The target is a cupin domain-containing protein from Caldilineae.

Target sequence: MKVFPLSERVDRTGEVALGPDESGTLTTYLIYGKLAPGETGRRLRPGEGREEILFVIEGTVRLEGAGRSDITCHSGWAVALPEGSDLWLSNLTSRPAQYVIAGGFTEPARFLQELQREARREQLQRES

Starting antibody Fv, numbered sequentially along each chain: VH: EVQLVESGGGLVQPGRSLRLSCAASGFFVYSSDMHWVRQAPGKGLEWVSGIDWNRDDKGYADSVKGRFTISRDNAKNSLYLQMNSLRAEDTALYYCAKLINSVEPGANPLDVWGQGTMVTVSS VL: DIQMTQSPSSVSASVGDRVTITCRATQGIEKDLAWYQQKPGKAPKLLIYAASSLESGVPSRFSGSGSGTDFTLTISSLQPEDFATYYCQQNYSEPWTFGGGTKVEIK

Predicted complex (target, then binder):
Amino acid sequence: MKVFPLSERVDRTGEVALGPDESGTLTTYLIYGKLAPGETGRRLRPGEGREEILFVIEGTVRLEGAGRSDITCHSGWAVALPEGSDLWLSNLTSRPAQYVIAGGFTEPARFLQELQREARREQLQRES
Amino acid sequence: EVQLVESGGGLVQPGRSLRLSCAASGFFVYSSDMHWVRQAPGKGLEWVSGIDWNRDDKGYADSVKGRFTISRDNAKNSLYLQMNSLRAEDTALYYCAKLINSVEPGANPLDVWGQGTMVTVSS
Amino acid sequence: DIQMTQSPSSVSASVGDRVTITCRATQGIEKDLAWYQQKPGKAPKLLIYAASSLESGVPSRFSGSGSGTDFTLTISSLQPEDFATYYCQQNYSEPWTFGGGTKVEIK
Repeated sequence: MKVFPLSERVDRTGEVALGPDESGTLTTYLIYGKLAPGETGRRLRPGEGREEILFVIEGTVRLEGAGRSDITCHSGWAVALPEGSDLWLSNLTSRPAQYVIAGGFTEPARFLQELQREARREQLQRES
Repeated sequence: EVQLVESGGGLVQPGRSLRLSCAASGFFVYSSDMHWVRQAPGKGLEWVSGIDWNRDDKGYADSVKGRFTISRDNAKNSLYLQMNSLRAEDTALYYCAKLINSVEPGANPLDVWGQGTMVTVSS
Repeated sequence: DIQMTQSPSSVSASVGDRVTITCRATQGIEKDLAWYQQKPGKAPKLLIYAASSLESGVPSRFSGSGSGTDFTLTISSLQPEDFATYYCQQNYSEPWTFGGGTKVEIK
């Protein structure tokens, strides 16, 4: 069992992502983020085939999107970010904010079916 | 095992377009940072483009920006490079490569490479 | 953009020799540097990542050192299979960039 000290690995973007490549999980990933006081314009956009939930560990963040009312998310609160979400995260307070994003892949079954088709094609080629 | 197989190279005239494909097996493209690296005949390695697994952020070398587009199809476990407005200078062997994604600083090298597909741009 | 200057461009050496290749970045890149070996007609093979970490399966005669702007690849006792071209590469900032390569040849 591996332990990942994500809070000590935040890079210049203000985030660090633990993905399946390193974690060994197939369908889930985790992002840890820090947002400095007054920081604006951090984009939150789950990639294609992904959905996310943001949870605020400490501080307060604001989420903004085109054509939407702003949302404020306090410590201990969560916001769902379904596939297709495209928002901006800000910390308009004088204290640092920290959050996690729990994410998942929305179509793992279709992907597994494609791998099975490919394996069957290779077997038929070997038998011919 | 982990394998990358490029295809779609060929001889094309300047100004034309070509689409390269990279089929992955033994790992999932949807969870990996993927890159294209090229090598002109007799020359060194040049990074062309990359796409991150997490947010699909795309990067391009200045020499190809605006002309090339990286993309992936997670259902087909494949990576693509659409190359438009090709120039003689784009003539190269194009490699598909996978990056190790690690939270440790500097531990994100290109660890798996395909054999490459040759693109020749000539009139 | 960060440019990587690799030297020498070539070296002639005998089996058993110690070979040192250097790589210099135009800006500080911490330890975000990898070394690759490429033989003719083959794809590059990762040797070293994070400046000094040896990739699994790579012989211990290869070692890397450095941080910031100056980096070194050392082959402590050159073997016949080590005649190849070697590249450094920074992964600190996009665009990622490679050094120009160092060809290691039989003397």

All structures and binding outcomes here are computed predictions, with no assay behind them.

The first change is heavy F28Y in CDR-H1, where the phenylalanine rests against target L115. According to the structural model, binding is essentially unaffected, so the starting sequence remains the working design. Tyrosine keeps that contact, and its hydroxyl seems to add little.

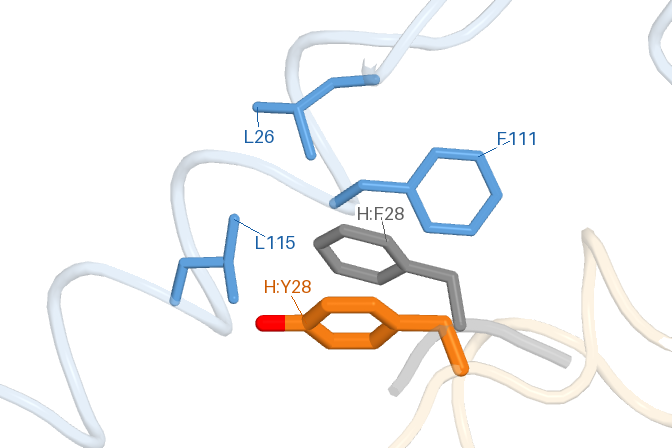
Heavy F28Y near target L26, F111 and L115, with the old side chain gray, the new one orange and the target blue. Throughout, dashed lines are the polar contacts of just the one model drawn; the text counts only contacts that most of the models share.

Heavy K98S and E104A together remove CDR-H3 salt bridges to target D21 and R9, respectively. With both in place, the binder appears to fall far short of the working design. The model cannot place it reliably. Lost charge pairing is a plausible cause, though neither change can be blamed individually.

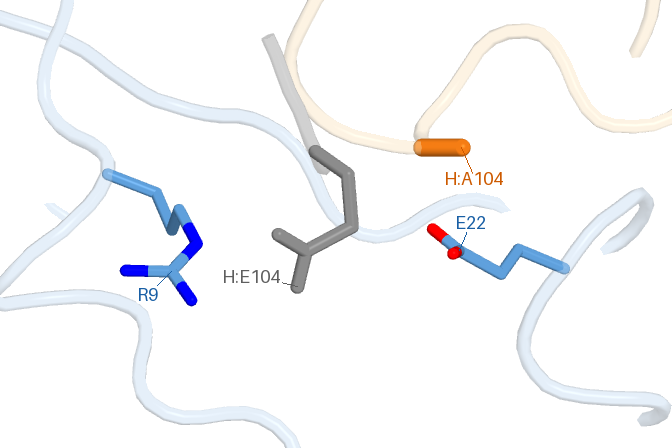
Heavy E104A, overlaid on the earlier pose, with target R9 and E22.

Heavy D57A replaces a CDR-H2 aspartate paired with target R45. I'd flag its binding as probably indistinguishable from the working design's. Alanine makes no stable target contact, so this salt bridge looks dispensable.

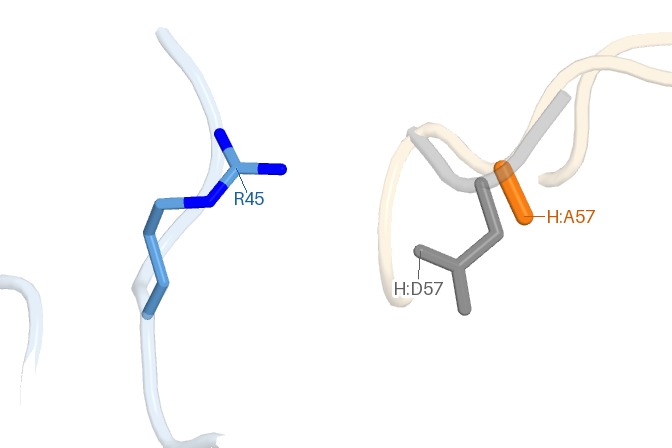
Heavy D57A beside target R45.

Heavy V103N changes a CDR-H3 valine that nestles among target L6, R9, V16 and L18 and hydrogen-bonds through its backbone to E22. The model predicts about the same binding. Asparagine adds hydrogen bonds to target E22 and the backbone of A17 but loses both leucines, so polar gains may just offset hydrophobic losses.

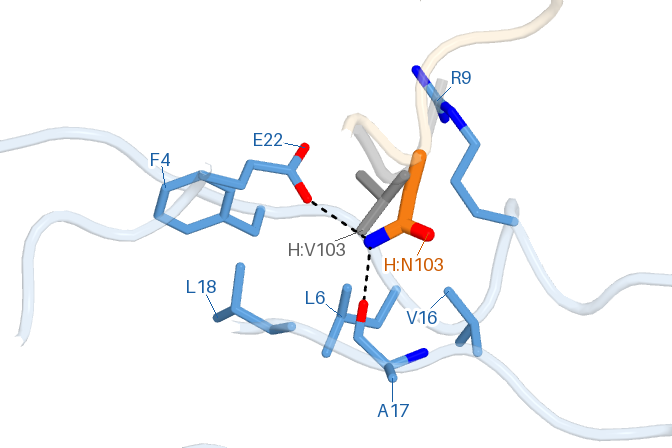
Heavy V103N among target L6, R9, V16, A17, L18 and E22.

Heavy R55G removes a CDR-H2 arginine that forms salt bridges with target E15 and E52 and a backbone hydrogen bond to R45. This binder appears to underperform the working design badly, and its placement becomes uncertain. Glycine cannot pair with those acids and may also loosen the loop.

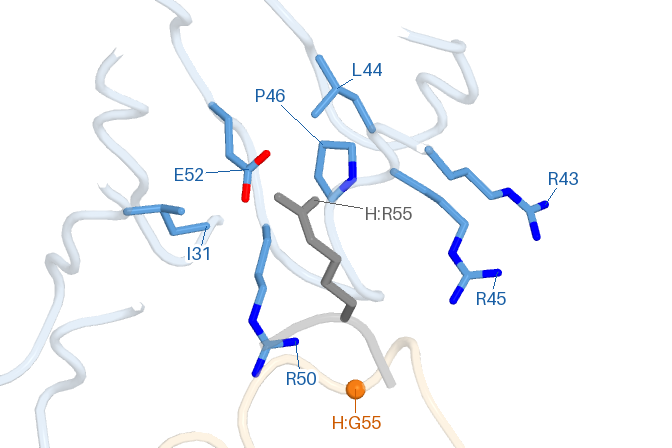
Heavy R55G, overlaid on the earlier pose, near target R45, R50 and E52.

In CDR-H3, heavy S102I replaces a serine hydrogen-bonded to target E22. Binding is probably far looser than the working design's, and no dependable binding geometry emerges. The likely problem is a bulky hydrocarbon where a carboxylate had a hydroxyl partner.

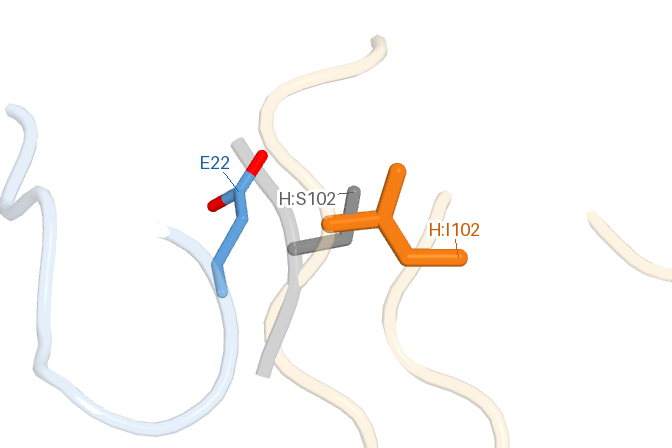
Heavy S102I beside target E22.

Heavy V103T returns to the valine among target L6, R9, V16 and L18. According to the model, it increases binding, and this becomes the working design. Threonine keeps the contacts with L6, V16 and L18 while its hydroxyl hydrogen-bonds to target R9 and E22. Being shaped like valine, it can apparently add polar bonds without the sacrifice asparagine makes.

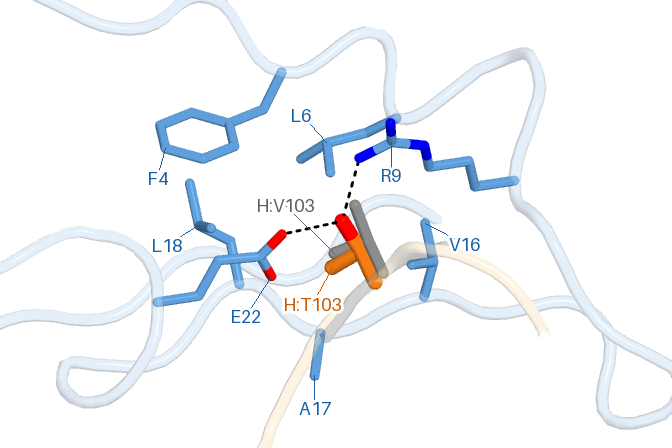
Heavy V103T among target L6, R9, V16, L18 and E22.

Next, heavy S102I is combined with light Y92Q in CDR-L3. The serine bonds to target E22, and the tyrosine lies against target R12. The binder appears to underperform the working design. Isoleucine touches E22 without a hydrogen bond, and glutamine only grazes R12. Either could contribute, although the earlier result makes isoleucine a suspect.

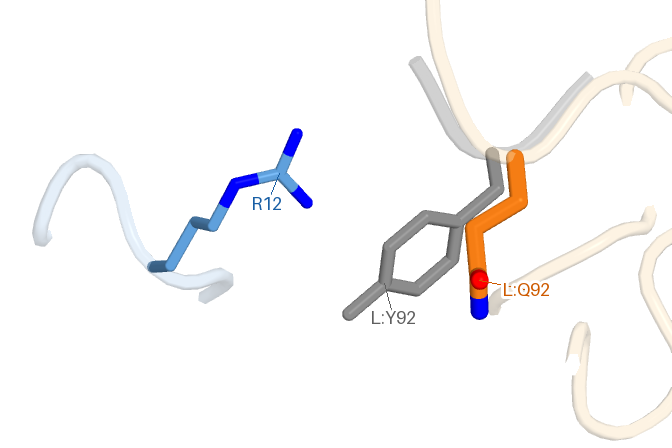
Light Y92Q beside target R12.

Heavy N101R and S102M alter neighboring CDR-H3 residues. The asparagine touches target D21 and bonds to it through the backbone, while the serine bonds to E22. I'd flag this pair as probably looser than the working design. Arginine merely brushes target E22, methionine brushes R9, and heavy T103 loses its hold on target L6, R9 and V16. Together, the long side chains may unseat the loop.

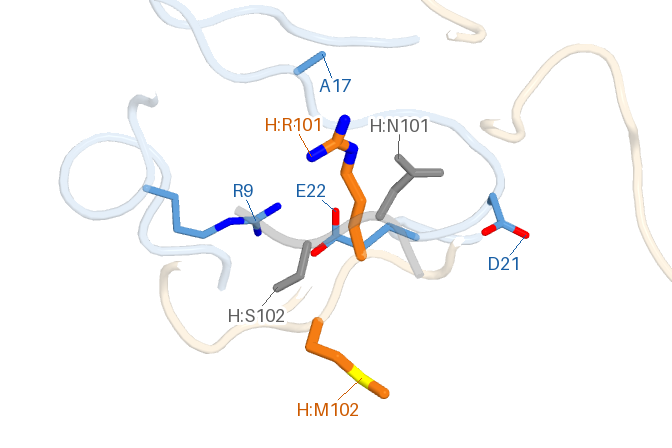
Heavy N101R and S102M near target R9, D21 and E22.

Heavy D56T changes a CDR-H2 aspartate that pairs with target R50 in the working design. Modelled binding stays about level, so the aspartate is kept. Threonine makes only glancing contact with target R45 and G47, suggesting the salt bridge is worth little overall.

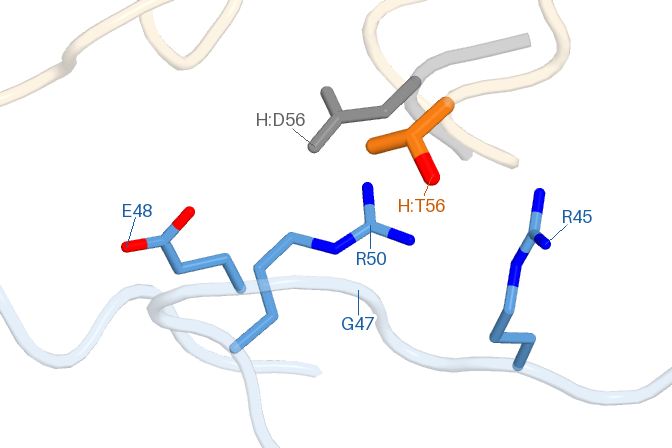
Heavy D56T near target R45, G47, E48 and R50.

Heavy Y30F removes a CDR-H1 hydroxyl bonded to the backbone of target L26, leaving the ring that meets F105 and P108. The binder appears to match the working design. Phenylalanine sits against target F105 and F111, so the ring probably matters more than the hydroxyl.

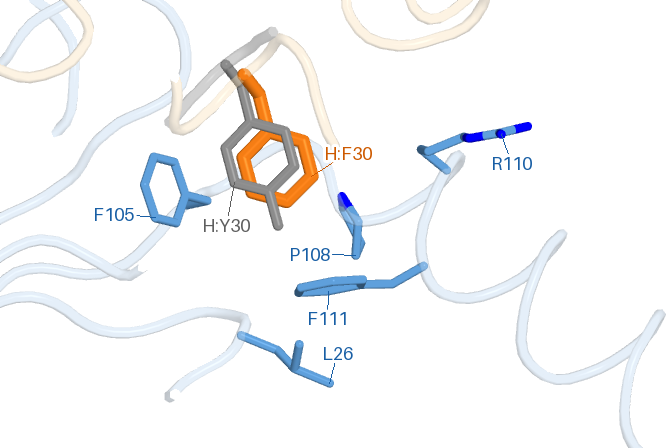
Heavy Y30F near target L26, F105, P108 and F111.

Heavy T103D replaces the threonine that touches target L6, V16 and L18 and bonds to R9 and E22. Binding is probably looser than the working design's. Aspartate retains contact only with R9, and neighboring heavy N101 lets go of target D21. A negative charge likely sits poorly among hydrophobic residues and beside E22, even with an arginine nearby.

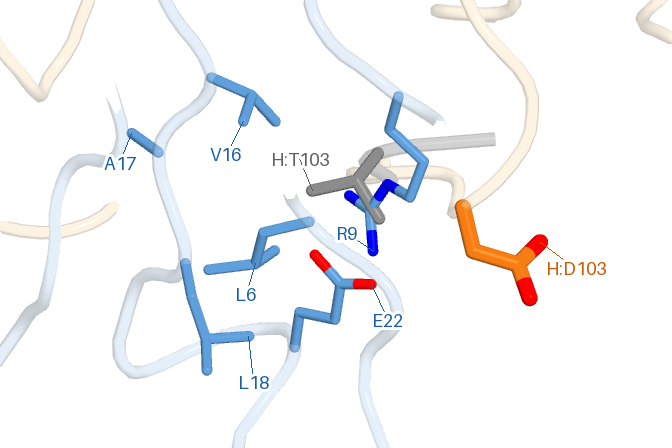
Heavy T103D among target L6, R9, V16, L18 and E22.

Heavy N54L changes a CDR-H2 asparagine whose contact in the working design is a backbone hydrogen bond to target R50. According to the model, binding increases greatly, and the change is carried forward. Leucine keeps that bond and settles against target Y29 and I31. It probably covers this hydrophobic patch much better than a polar amide does.

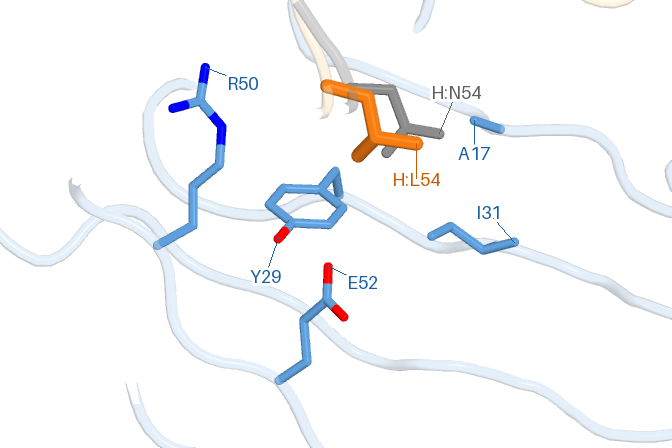
Heavy N54L near target Y29, I31 and R50.

Heavy S31F enlarges a CDR-H1 serine that touches target P20. The binder appears to underperform the working design. The ring reaches target P20, F105 and F111, but heavy Y30 loses its bond to target L26 and heavy D56 its salt bridge to R50. The extra bulk may shift the surrounding interface at a net cost.

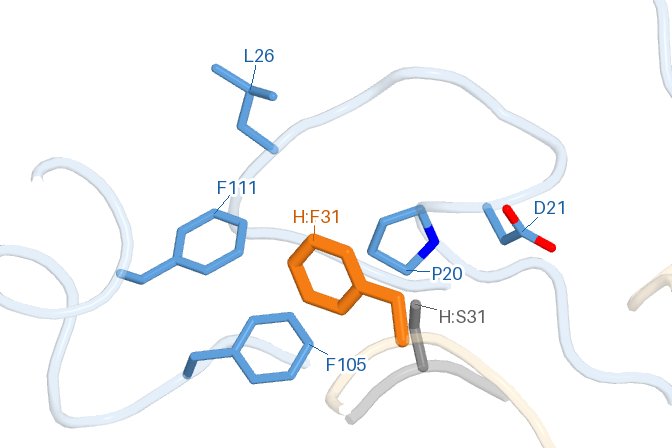
Heavy S31F near target P20, L26, F105 and F111.

Heavy D33S and D56T come together. Heavy D33, in CDR-H1, has no consistent target contact, while heavy D56 pairs with target R50 but also lies near the like-charged E48. I'd flag this design as probably tighter, and it becomes the working design. The serine makes no stable contact either, while threonine fits against target G47, E48 and R50 and bonds to the E48 backbone. Removing negative charge near an acidic surface may help. Since D56T alone made little difference before heavy L54 arrived, the gain cannot be assigned to either change.

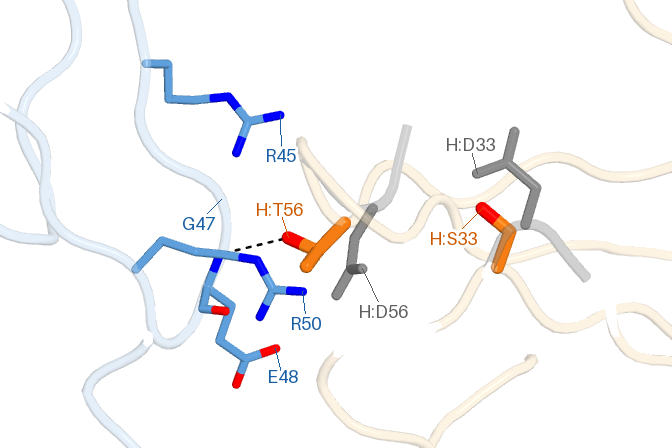
Heavy D56T and D33S, with target R45, G47, E48 and R50.

Heavy K98L removes the salt bridge to target D21, while light N91R changes a CDR-L3 residue with no regular target contact. The model predicts a large drop in binding and cannot settle on a placement. Both designs that replace heavy K98 fare this way, which points to the lysine, but each carries another change.

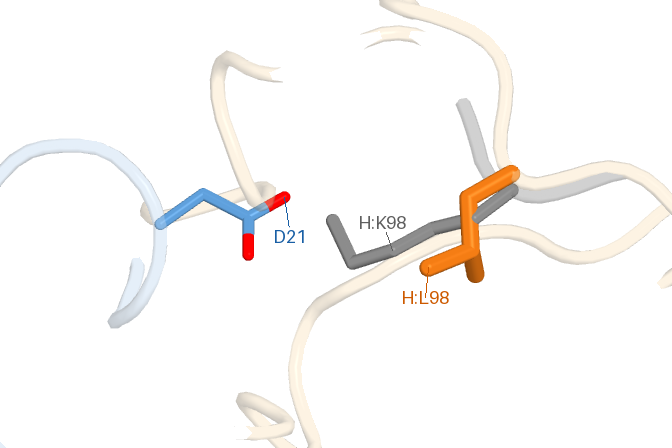
Heavy K98L, overlaid on the earlier pose, beside target D21.

Heavy T56D restores the aspartate in place of the threonine that meets target G47, E48 and R50. It comes with light S53T, at a CDR-L2 position without steady target contact. The binder appears to underperform the working design. Aspartate again sits near target E48, heavy R55 loses its salt bridge to E52, and the new light-chain threonine stays clear of the target. Repulsion is a reasonable explanation, though the light-chain change cannot be excluded.

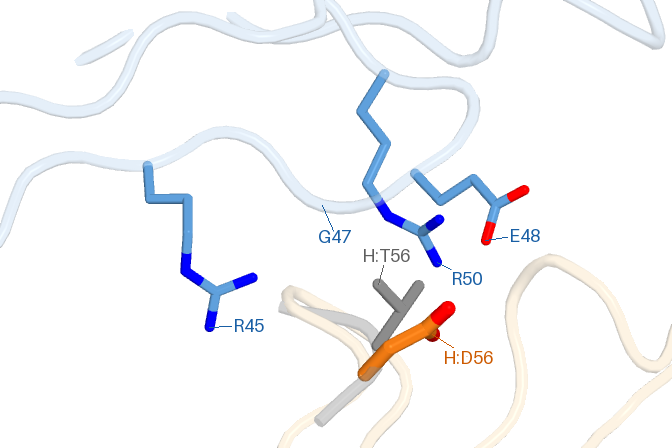
Heavy T56D near target R45, G47, E48 and R50.

The best design overall carries heavy D33S, N54L, D56T and V103T. It is predicted to bind far better than the start, with a confidently modelled interface.

Final sequence: VH: EVQLVESGGGLVQPGRSLRLSCAASGFFVYSSSMHWVRQAPGKGLEWVSGIDWLRTDKGYADSVKGRFTISRDNAKNSLYLQMNSLRAEDTALYYCAKLINSTEPGANPLDVWGQGTMVTVSS VL: DIQMTQSPSSVSASVGDRVTITCRATQGIEKDLAWYQQKPGKAPKLLIYAASSLESGVPSRFSGSGSGTDFTLTISSLQPEDFATYYCQQNYSEPWTFGGGTKVEIK

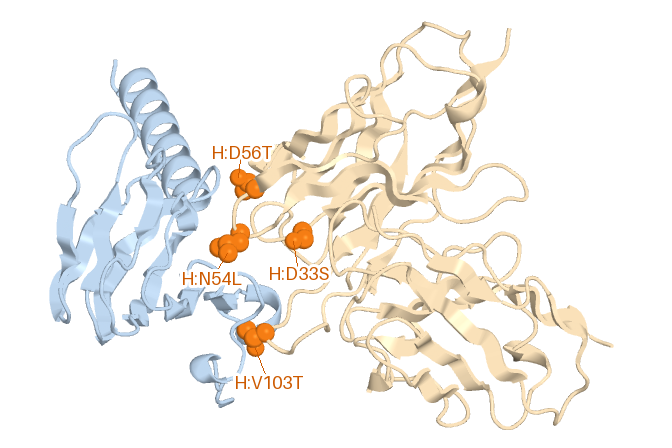
The final complex, with the target pale blue, the binder pale orange and the changed side chains as orange spheres.

For this target, the predictions favor a hydrophobic leucine at heavy 54 against target Y29 and I31, and a small, branched, hydroxyl-bearing threonine at heavy 103, where the target mixes hydrophobic and charged groups. They favor keeping heavy R55 near target E52 and heavy S102 bonded to target E22. With evidence only from combined changes, they also support heavy K98 and E104 opposite target D21 and R9, and neutral residues at heavy 33 and 56. Heavy W53 stays against target A17, G19, P20 and Y29, but is never varied.

Either phenylalanine or tyrosine serves at heavy 28 and 30, and the heavy D57 salt bridge seems optional. The predictions argue against glycine at heavy 55, bulky side chains at heavy 31 and 102, and a negative charge at heavy 103.